The surface this nanobody covers is a stretch of β-strands and adjoining loops on a lipocalin/cytosolic fatty-acid binding domain-containing protein from Planktothrix. It mixes hydrophobic side chains with threonines and has an acidic patch. Every structure and outcome here is a model's prediction rather than an experimental finding.

Target: MISPVKIRQDKKLLTKHEFSNIFILRYKLNNDFLMTVQIAGKYTFVSQENFEDYLKAEDVGMIIRNVLASTKPDIVVEIDGDNFTITTVTSLKTIKMSFTLGKEYESDPGTNKIGKYITTFEGSDTLFTQNVEDTSATSSIKFSNDQMIMTMTTNGITATRTFKRA

Starting nanobody: QVQLVESGGGLVQPGGSLRLSCVASGFTDDRYVINWFRQAPGKEREFVAGVTSRGGITYYADSVKGRFTVSRDDAKNTVYLQMNSLKPEDTGVYYCKRHSLDSPDELWGQGTQVTVSS

Computed backbone of the complex, before any changes:
């Protein structure tokens, strides 16, 4: 299963989305090769920690936070240059957040509360989001080759949600 | 001992300029964000501008875009906020905050007063 066609298909992925964060696979005899993290794609829910307490600290009402804390969403990340679309898909609803890196945007992250945010990108593998009106509220999404970890902090309460690449 | 120290605040007339500094010391991690916030009397603290450690992306609240510039001097472990075309609405205490990207750690500086008044 090591045909030249597979190697060319991997390189072809690098040209299909000229504005995407595209990884370059380089192969060497040992572990000297360099790899960039694949960002765009689909991720499935694995686990979470402290998410209900985070939602409570965000003043999400008991009925809604119990529903949200029981969800096991899929996440789809789409990238077009500096423009990101992150789609959260559950059996109950689909939430789409679209933003341009470094520019303020308004969105409802699924809590039925519109917030104002700004998102930046660090080290080609981490999105960082600041709520511009609630200075205690931040989040990050750290990507690796096989997973995506969301970390969310508000008023000193930190939660995680872990996803694996589909 | 980790520390963030702001300086460079003062009294300035409308239309004037100030440069704030945020000096970081004692940190051992190299993946972080430095954000500037401000708090006017009687108001909530609000985001102003920020920069990432290695990606170097700067970003701004709409209210300051085009007037304020964030920059870094890595040799001095310092982040600057250049504030031009200052307005009375820019009056407040300015804080820097450092947020680690590899842990939940975050730290606020003590703040520096900026007053824009004729």
């Amino acid at each position: 299963m090591i045909s030249p066609v597979k190697i060319r298909q991997d390189k072809k992925l690098l040209t299909k989305h000229e504005f995407s964060n595209i990884f370059i696979l380089r192969y060497k005899l040992n572990n000297d090769f360099l790899m960039t993290v694949q960002i765009a794609g689909k991720y499935t829910f694995v686990s979470q920690e402290n998410f209900e307490d985070y939602l409570k600290a965000e003043d999400v009402g008991m009925i809604i936070r119990n529903v949200l804390a029981s969800t096991k969403p899929d996440i789809v990340v789409e990238i077009d240059g500096d423009n990101f679309t992150i789609t959260t898909v559950t059996s109950l609803k689909t939430i789409k957040m679209s933003f341009t890196l470094g520019k303020e945007y308004e969105s409802d992250p699924g809590t039925n509360k519109i917030g104002k945010y700004i998102t930046t990108f660090e080290g080609s593998d981490t999105l960082f989001t600041q709520n511009v009106e609630d200075t205690s509220a931040t989040s990050s999404i750290k990507f690796s080759n096989d997973q995506m970890i969301m970390t969310m902090t508000t008023n000193g309460i930190t939660a995680t949600r872990t996803f694996k690449r589909a | 001992q980790v520390q963030l120290v702001e300086s460079g605040g003062g009294l300035v007339q409308p239309g004037g300029s100030l440069r704030l500094s945020c000096v970081a010391s004692g940190f051992t991690d190299d993946r972080y964000v430095i954000n500037w916030f401000r708090q006017a009397p009687g108001k909530e603290r609000e985001f102003v501008a920020g920069v990432t450690s290695r990606g170097g992306i700067t970003y701004y609240a709409d209210s300051v875009k085009g007037r304020f510039t964030v920059s870094r001097d890595d040799a001095k472990n310092t982040v600057y906020l250049q504030m031009n075309s200052l307005k009375p609405e820019d009056t407040g205490v300015y804080y820097c905050k450092r947020h680690s990207l590899d842990s939940p750690d975050e730290l606020w500086g003590q703040g520096t007063q900026v007053t824009v008044s004729s």

Numbering runs sequentially along each chain, not by an antibody scheme. In the starting design, binder V33, H99 and L101 gather around target F128, while binder Y59 lies against target I118 and T120. CDR2 engages target E122, and framework residues cover target Q130, V132 and T135. Each mutation is made on the reference, meaning the best design so far, and judged against it.

## Trial 1: H99N

Does H99N in CDR3 send predicted binding up, down or leave it flat? Down, sharply. The histidine rests against target F128, and with asparagine no reliable pose emerges. A small amide probably cannot replace the contact between two rings.

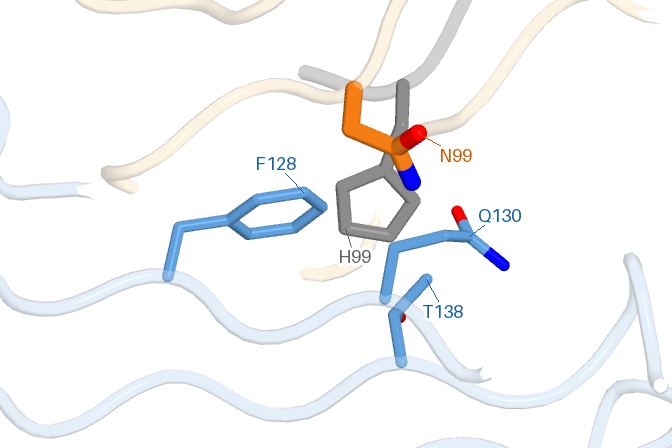
H99N near target F128, Q130 and T138, with the old side chain gray, the new one orange and target residues blue. Here and below, any dashes link polar atoms that lie close in one sampled model; the discussion ignores those that don't recur across predictions.

## Trial 2: I57T

Should I57T in CDR2 go into affinity maturation? Yes; it is predicted to boost binding greatly. Both side chains only graze target T120 and F121, so local contacts do not explain the gain. Elsewhere, binder R31 gains a salt bridge to target E122, and binder R54 gains one to target D125 along with packing on G123. These may outweigh binder T52's lost contact with target T120 and hydrogen bond to E122. I57T joins the reference.

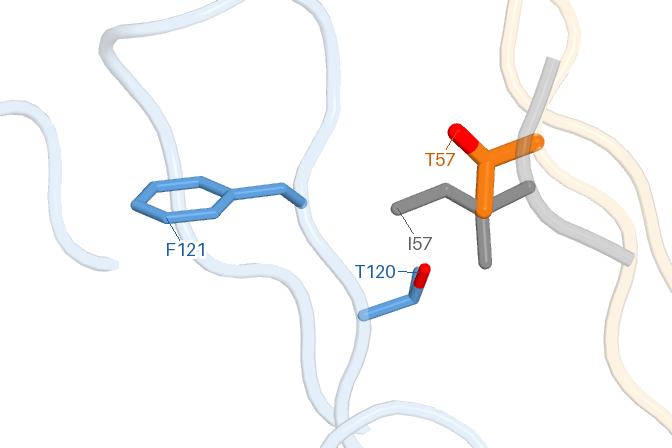
I57T beside target T120 and F121.

## Trial 3: N35F

Is N35F in CDR1 beneficial, detrimental or neutral? Strongly detrimental, by prediction. The asparagine hydrogen-bonds to target Q130, and the variant cannot be placed with confidence. Phenylalanine cannot make that bond, and its bulk may crowd the site.

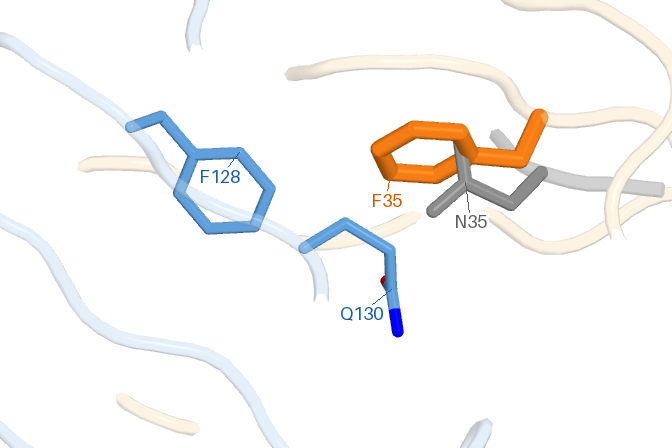
N35F beside target F128 and Q130.

## Trial 4: S53D

Up, down or flat: where does S53D in CDR2 take modelled binding? Far down. The serine hydrogen-bonds to target E122, whereas aspartate has only a backbone hydrogen bond there. Binder R31 loses its links to target E122 and T126, and binder R54 loses its backbone bond to E122. Adding negative charge beside a glutamate is the likely problem.

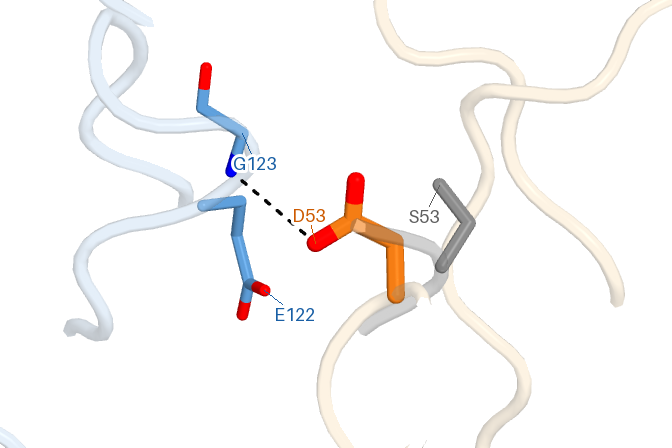
S53D beside target E122 and G123.

## Trial 5: V33L

Does V33L in CDR1 belong in a maturation round? No; it is expected to undermine binding badly. Valine sits against target F128, while leucine yields no dependable pose. Both are hydrophobic, which suggests that size or shape matters here.

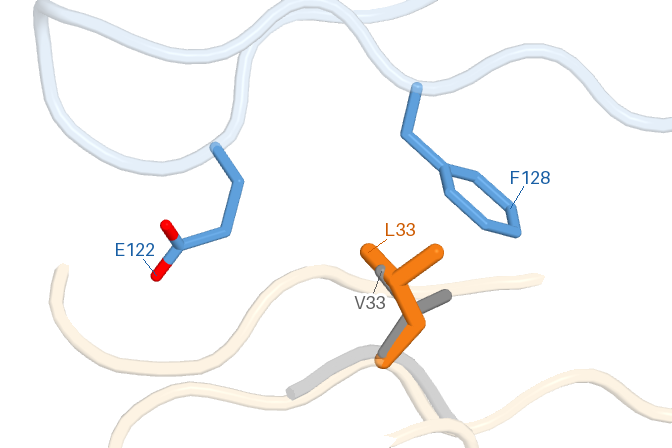
V33L laid onto the earlier design's pose, near target E122 and F128.

## Trial 6: L101E

Which word fits L101E in CDR3: beneficial, detrimental or neutral? Detrimental, with a large predicted loss. Leucine contacts target E122 and F128, and a glutamate would plausibly repel the first and suit the second poorly. The nanobody adopts a different pose, where E101 forms salt bridges with target K56 and R65 and touches M62. New salt bridges alone do not imply a better design.

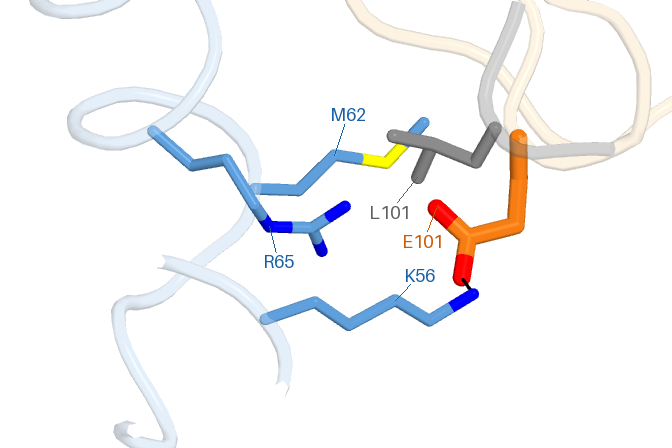
L101E near target K56, M62 and R65, with the old binder laid onto the new pose.

## Trial 7: R54V

Does computed binding rise, fall or hold with R54V in CDR2? It falls steeply. Arginine forms salt bridges with target E122 and D125 and a main-chain hydrogen bond with G123. Valine still touches E122 and G123 but loses those interactions, and binder R31's bridge to target E122 also goes. The acidic patch appears to need a positive partner.

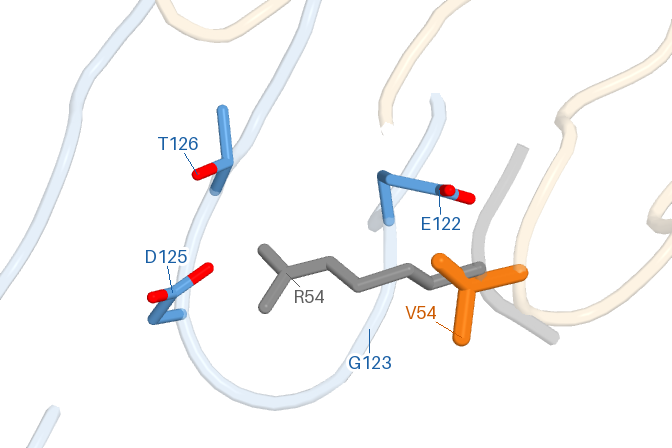
R54V near target E122, G123, D125 and T126.

## Trial 8: Y59R

Should Y59R in CDR2 be carried forward? No; predicted binding suffers greatly. Tyrosine covers target I118 and T120, and with arginine the complex becomes uncertain. A flexible, charged chain is probably a poor substitute for a broad ring on this patch.

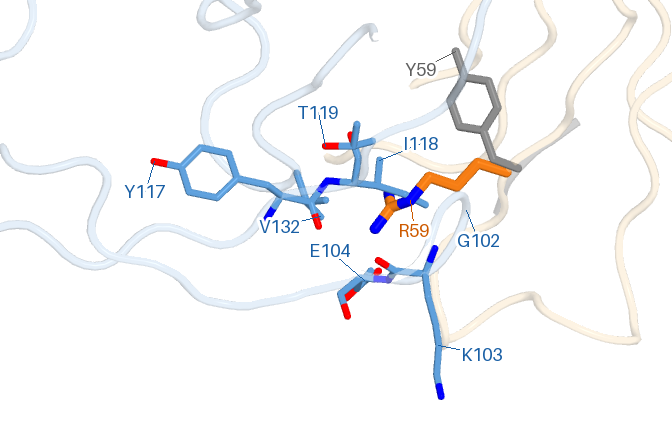
Y59R laid onto the earlier design's pose, near target residues including G102, E104 and I118.

## Trial 9: K97H

Would you call K97H in CDR3 beneficial, detrimental or neutral? Severely detrimental in the model. Lysine donates a hydrogen bond to the backbone of target T135, and histidine gives no trustworthy pose. Shorter and mostly uncharged, it may be unable to make the same link.

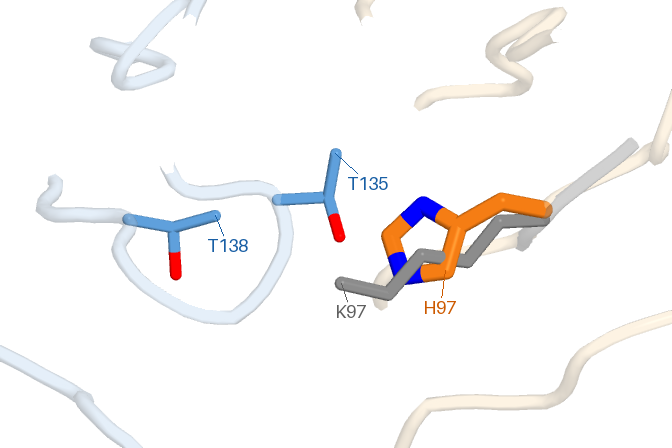
K97H laid onto the earlier design's pose, near target T135 and T138.

## Trial 10: R54G

Is expected binding up, down or flat with R54G? Down. Glycine keeps a backbone hydrogen bond to target E122 but gives up arginine's packing and salt bridges. As with valine, binder R31 loses its bridge to target E122 while binder T52 regains a hydrogen bond to it. Lost charge could account for both declines, though the contacts do not explain why glycine costs less.

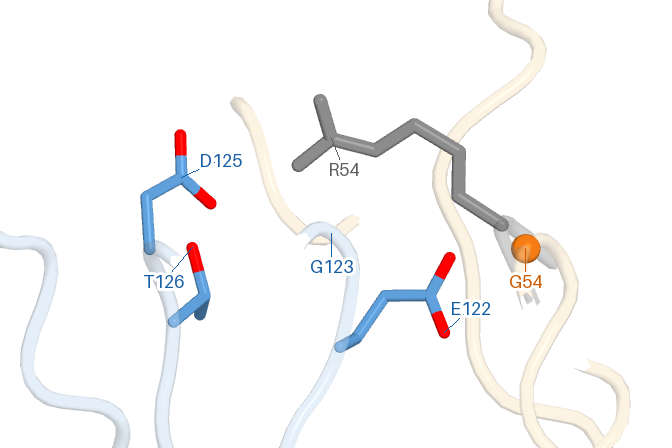
R54G near target E122, G123, D125 and T126.

## Trial 11: Y59H

Is Y59H worth including in affinity maturation? No; it is predicted to weaken binding severely. Tyrosine's contact with target I118 and T120 gives way to a complex with no reliable arrangement. A ring alone seems insufficient, perhaps because histidine's is smaller and more polar.

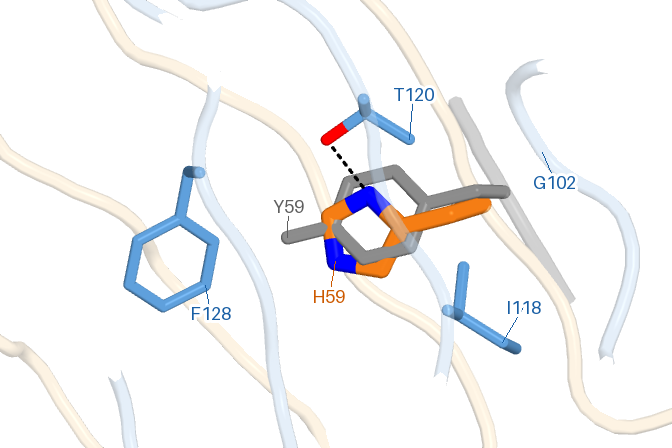
Y59H near target G102, I118, T120 and F128.

## Trial 12: T57R

Beneficial, detrimental or neutral: which describes T57R? Beneficial, with a clear predicted gain. Threonine only skims target T120 and F121, whereas arginine packs against F121. No new salt bridge appears, so the benefit may come from the longer side chain's reach. The reference now carries R57.

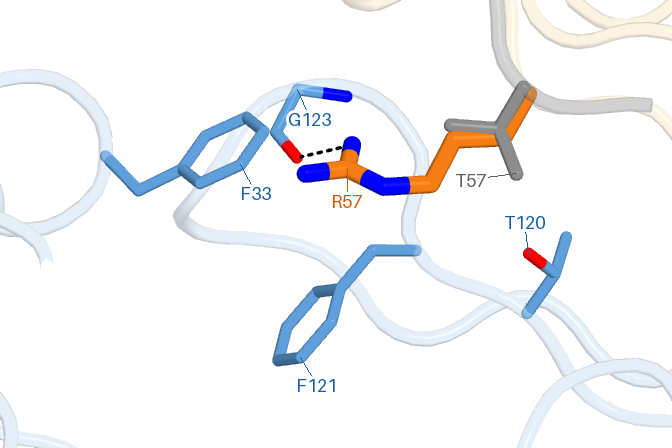
T57R near target F33, T120, F121 and G123.

## Trial 13: Y59F

Does Y59F move modelled binding up, down or leave it flat? Roughly flat. Phenylalanine keeps the contacts with target I118 and T120 and adds F128. The hydroxyl therefore looks dispensable, with the six-membered ring doing the work. The reference keeps Y59.

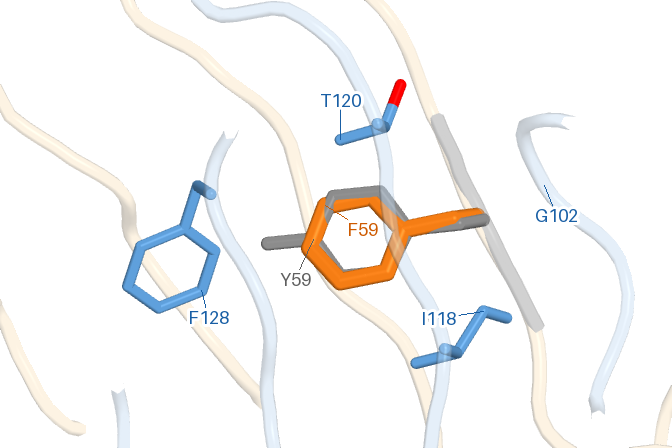
Y59F near target G102, I118, T120 and F128.

## Trial 14: V33L with R57

Should V33L be taken forward now that R57 is present? No; computed binding again drops heavily. This time leucine does contact target F128, as valine does. Binder T52 and S53 gain hydrogen bonds to target E122, but binder R54 loses its main-chain bond to target G123 and salt bridge to D125. The extra bulk may shift how CDR2 sits.

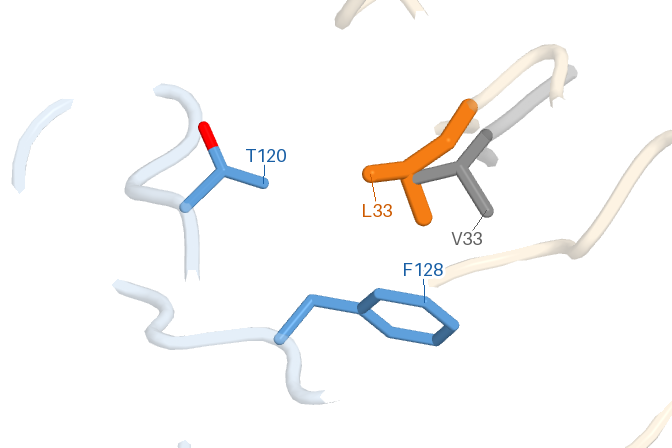
V33L beside target T120 and F128.

## Trial 15: T52D

Does T52D in CDR2 count as beneficial, detrimental or neutral? Detrimental, by a wide predicted margin. Threonine rests on target E122, and aspartate puts a like charge beside it. Despite new contacts, including aspartate's hydrogen bond to the backbone of target G123, binder S53 and R54 lose hydrogen bonds to E122. As with S53D, repulsion is the likely cause.

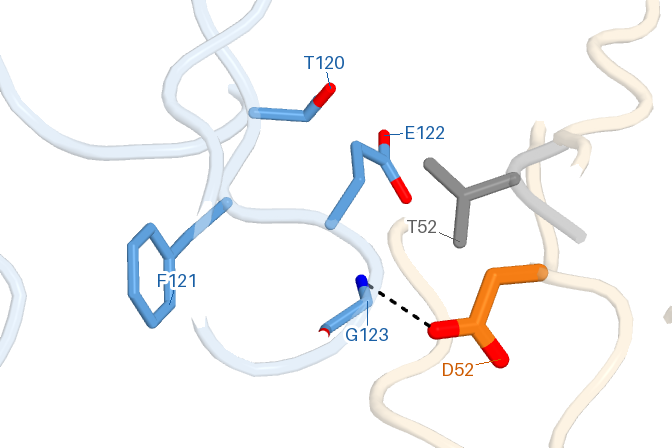
T52D near target T120, F121, E122 and G123.

## Trial 16: Y59L

With Y59L, is predicted binding higher, lower or unchanged? Much lower. Once leucine replaces the tyrosine over target I118 and T120, no convincing pose remains. Hydrophobicity alone appears inadequate, since of the replacements tried only phenylalanine, with the same flat ring, is tolerated.

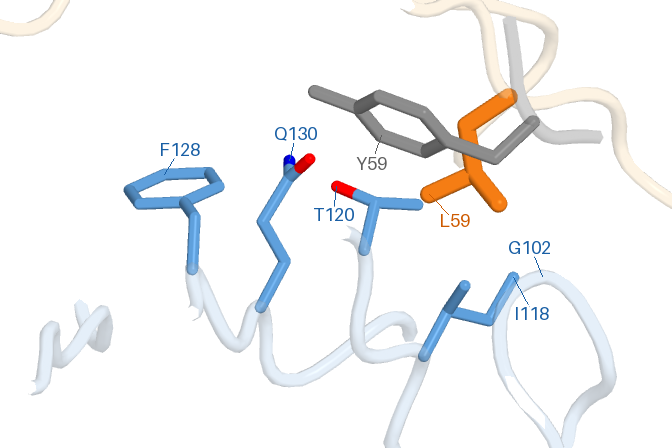
Y59L near target G102, I118, T120, F128 and Q130.

## Trial 17: K97Y

Should K97Y enter a maturation round? No; it is expected to erode binding greatly. The lysine that bonds to the backbone of target T135 is gone, and the nanobody's placement is uncertain. Together with K97H, this suggests that rigid rings cannot stand in for a slender chain ending in a charged amine.

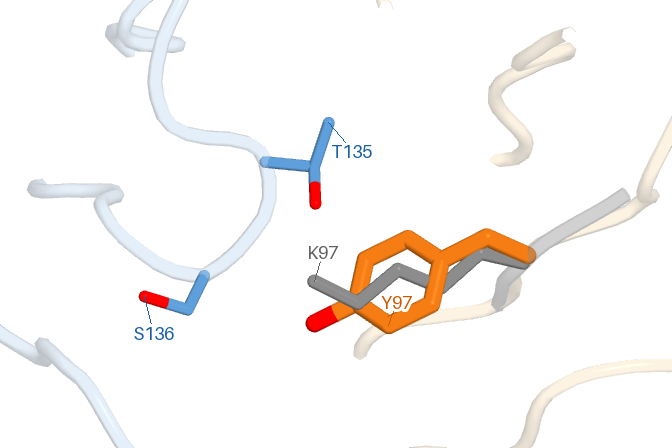
K97Y laid onto the earlier design's pose, near target T135 and S136.

## The final design and what the target favors

The best design differs from the start only by I57R, reached through I57T and then T57R. It is predicted to bind far better than the start, with a confidently modelled interface.

Final nanobody: QVQLVESGGGLVQPGGSLRLSCVASGFTDDRYVINWFRQAPGKEREFVAGVTSRGGRTYYADSVKGRFTVSRDDAKNTVYLQMNSLKPEDTGVYYCKRHSLDSPDELWGQGTQVTVSS

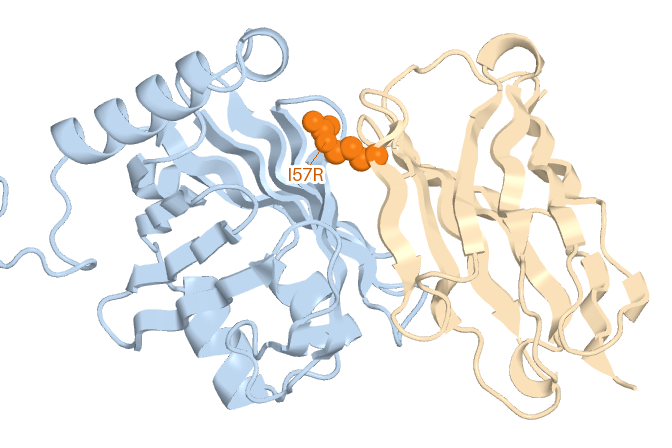
The whole final complex, with the target pale blue, the binder pale orange and the I57R side chain as orange spheres.

The predictions favor close shape matching over the target's hydrophobic residues. Binder V33, H99 and L101 surround target F128 with a compact branched chain, a ring and a nonpolar chain. Over target I118 and T120, binder position 59 does best with tyrosine or phenylalanine. Framework F37, R45 and F47 also contact the target, though no trial tests them.

At the acidic patch of target E122 and D125, the predictions favor arginine at binder position 54, accompanied by R31, with small, neutral T52 and S53 alongside. Arginine is also the best residue tried at 57, where it reaches target F121. Binder N35 and K97 supply hydrogen bonds to target Q130 and the T135 backbone that appear worth preserving.

The binder changes they disfavor are acidic residues at 52, 53 or 101, extra bulk at 33 or 35, rings at 97, removal of the charge at 54, and loss of the ring at 99 or the six-membered ring at 59.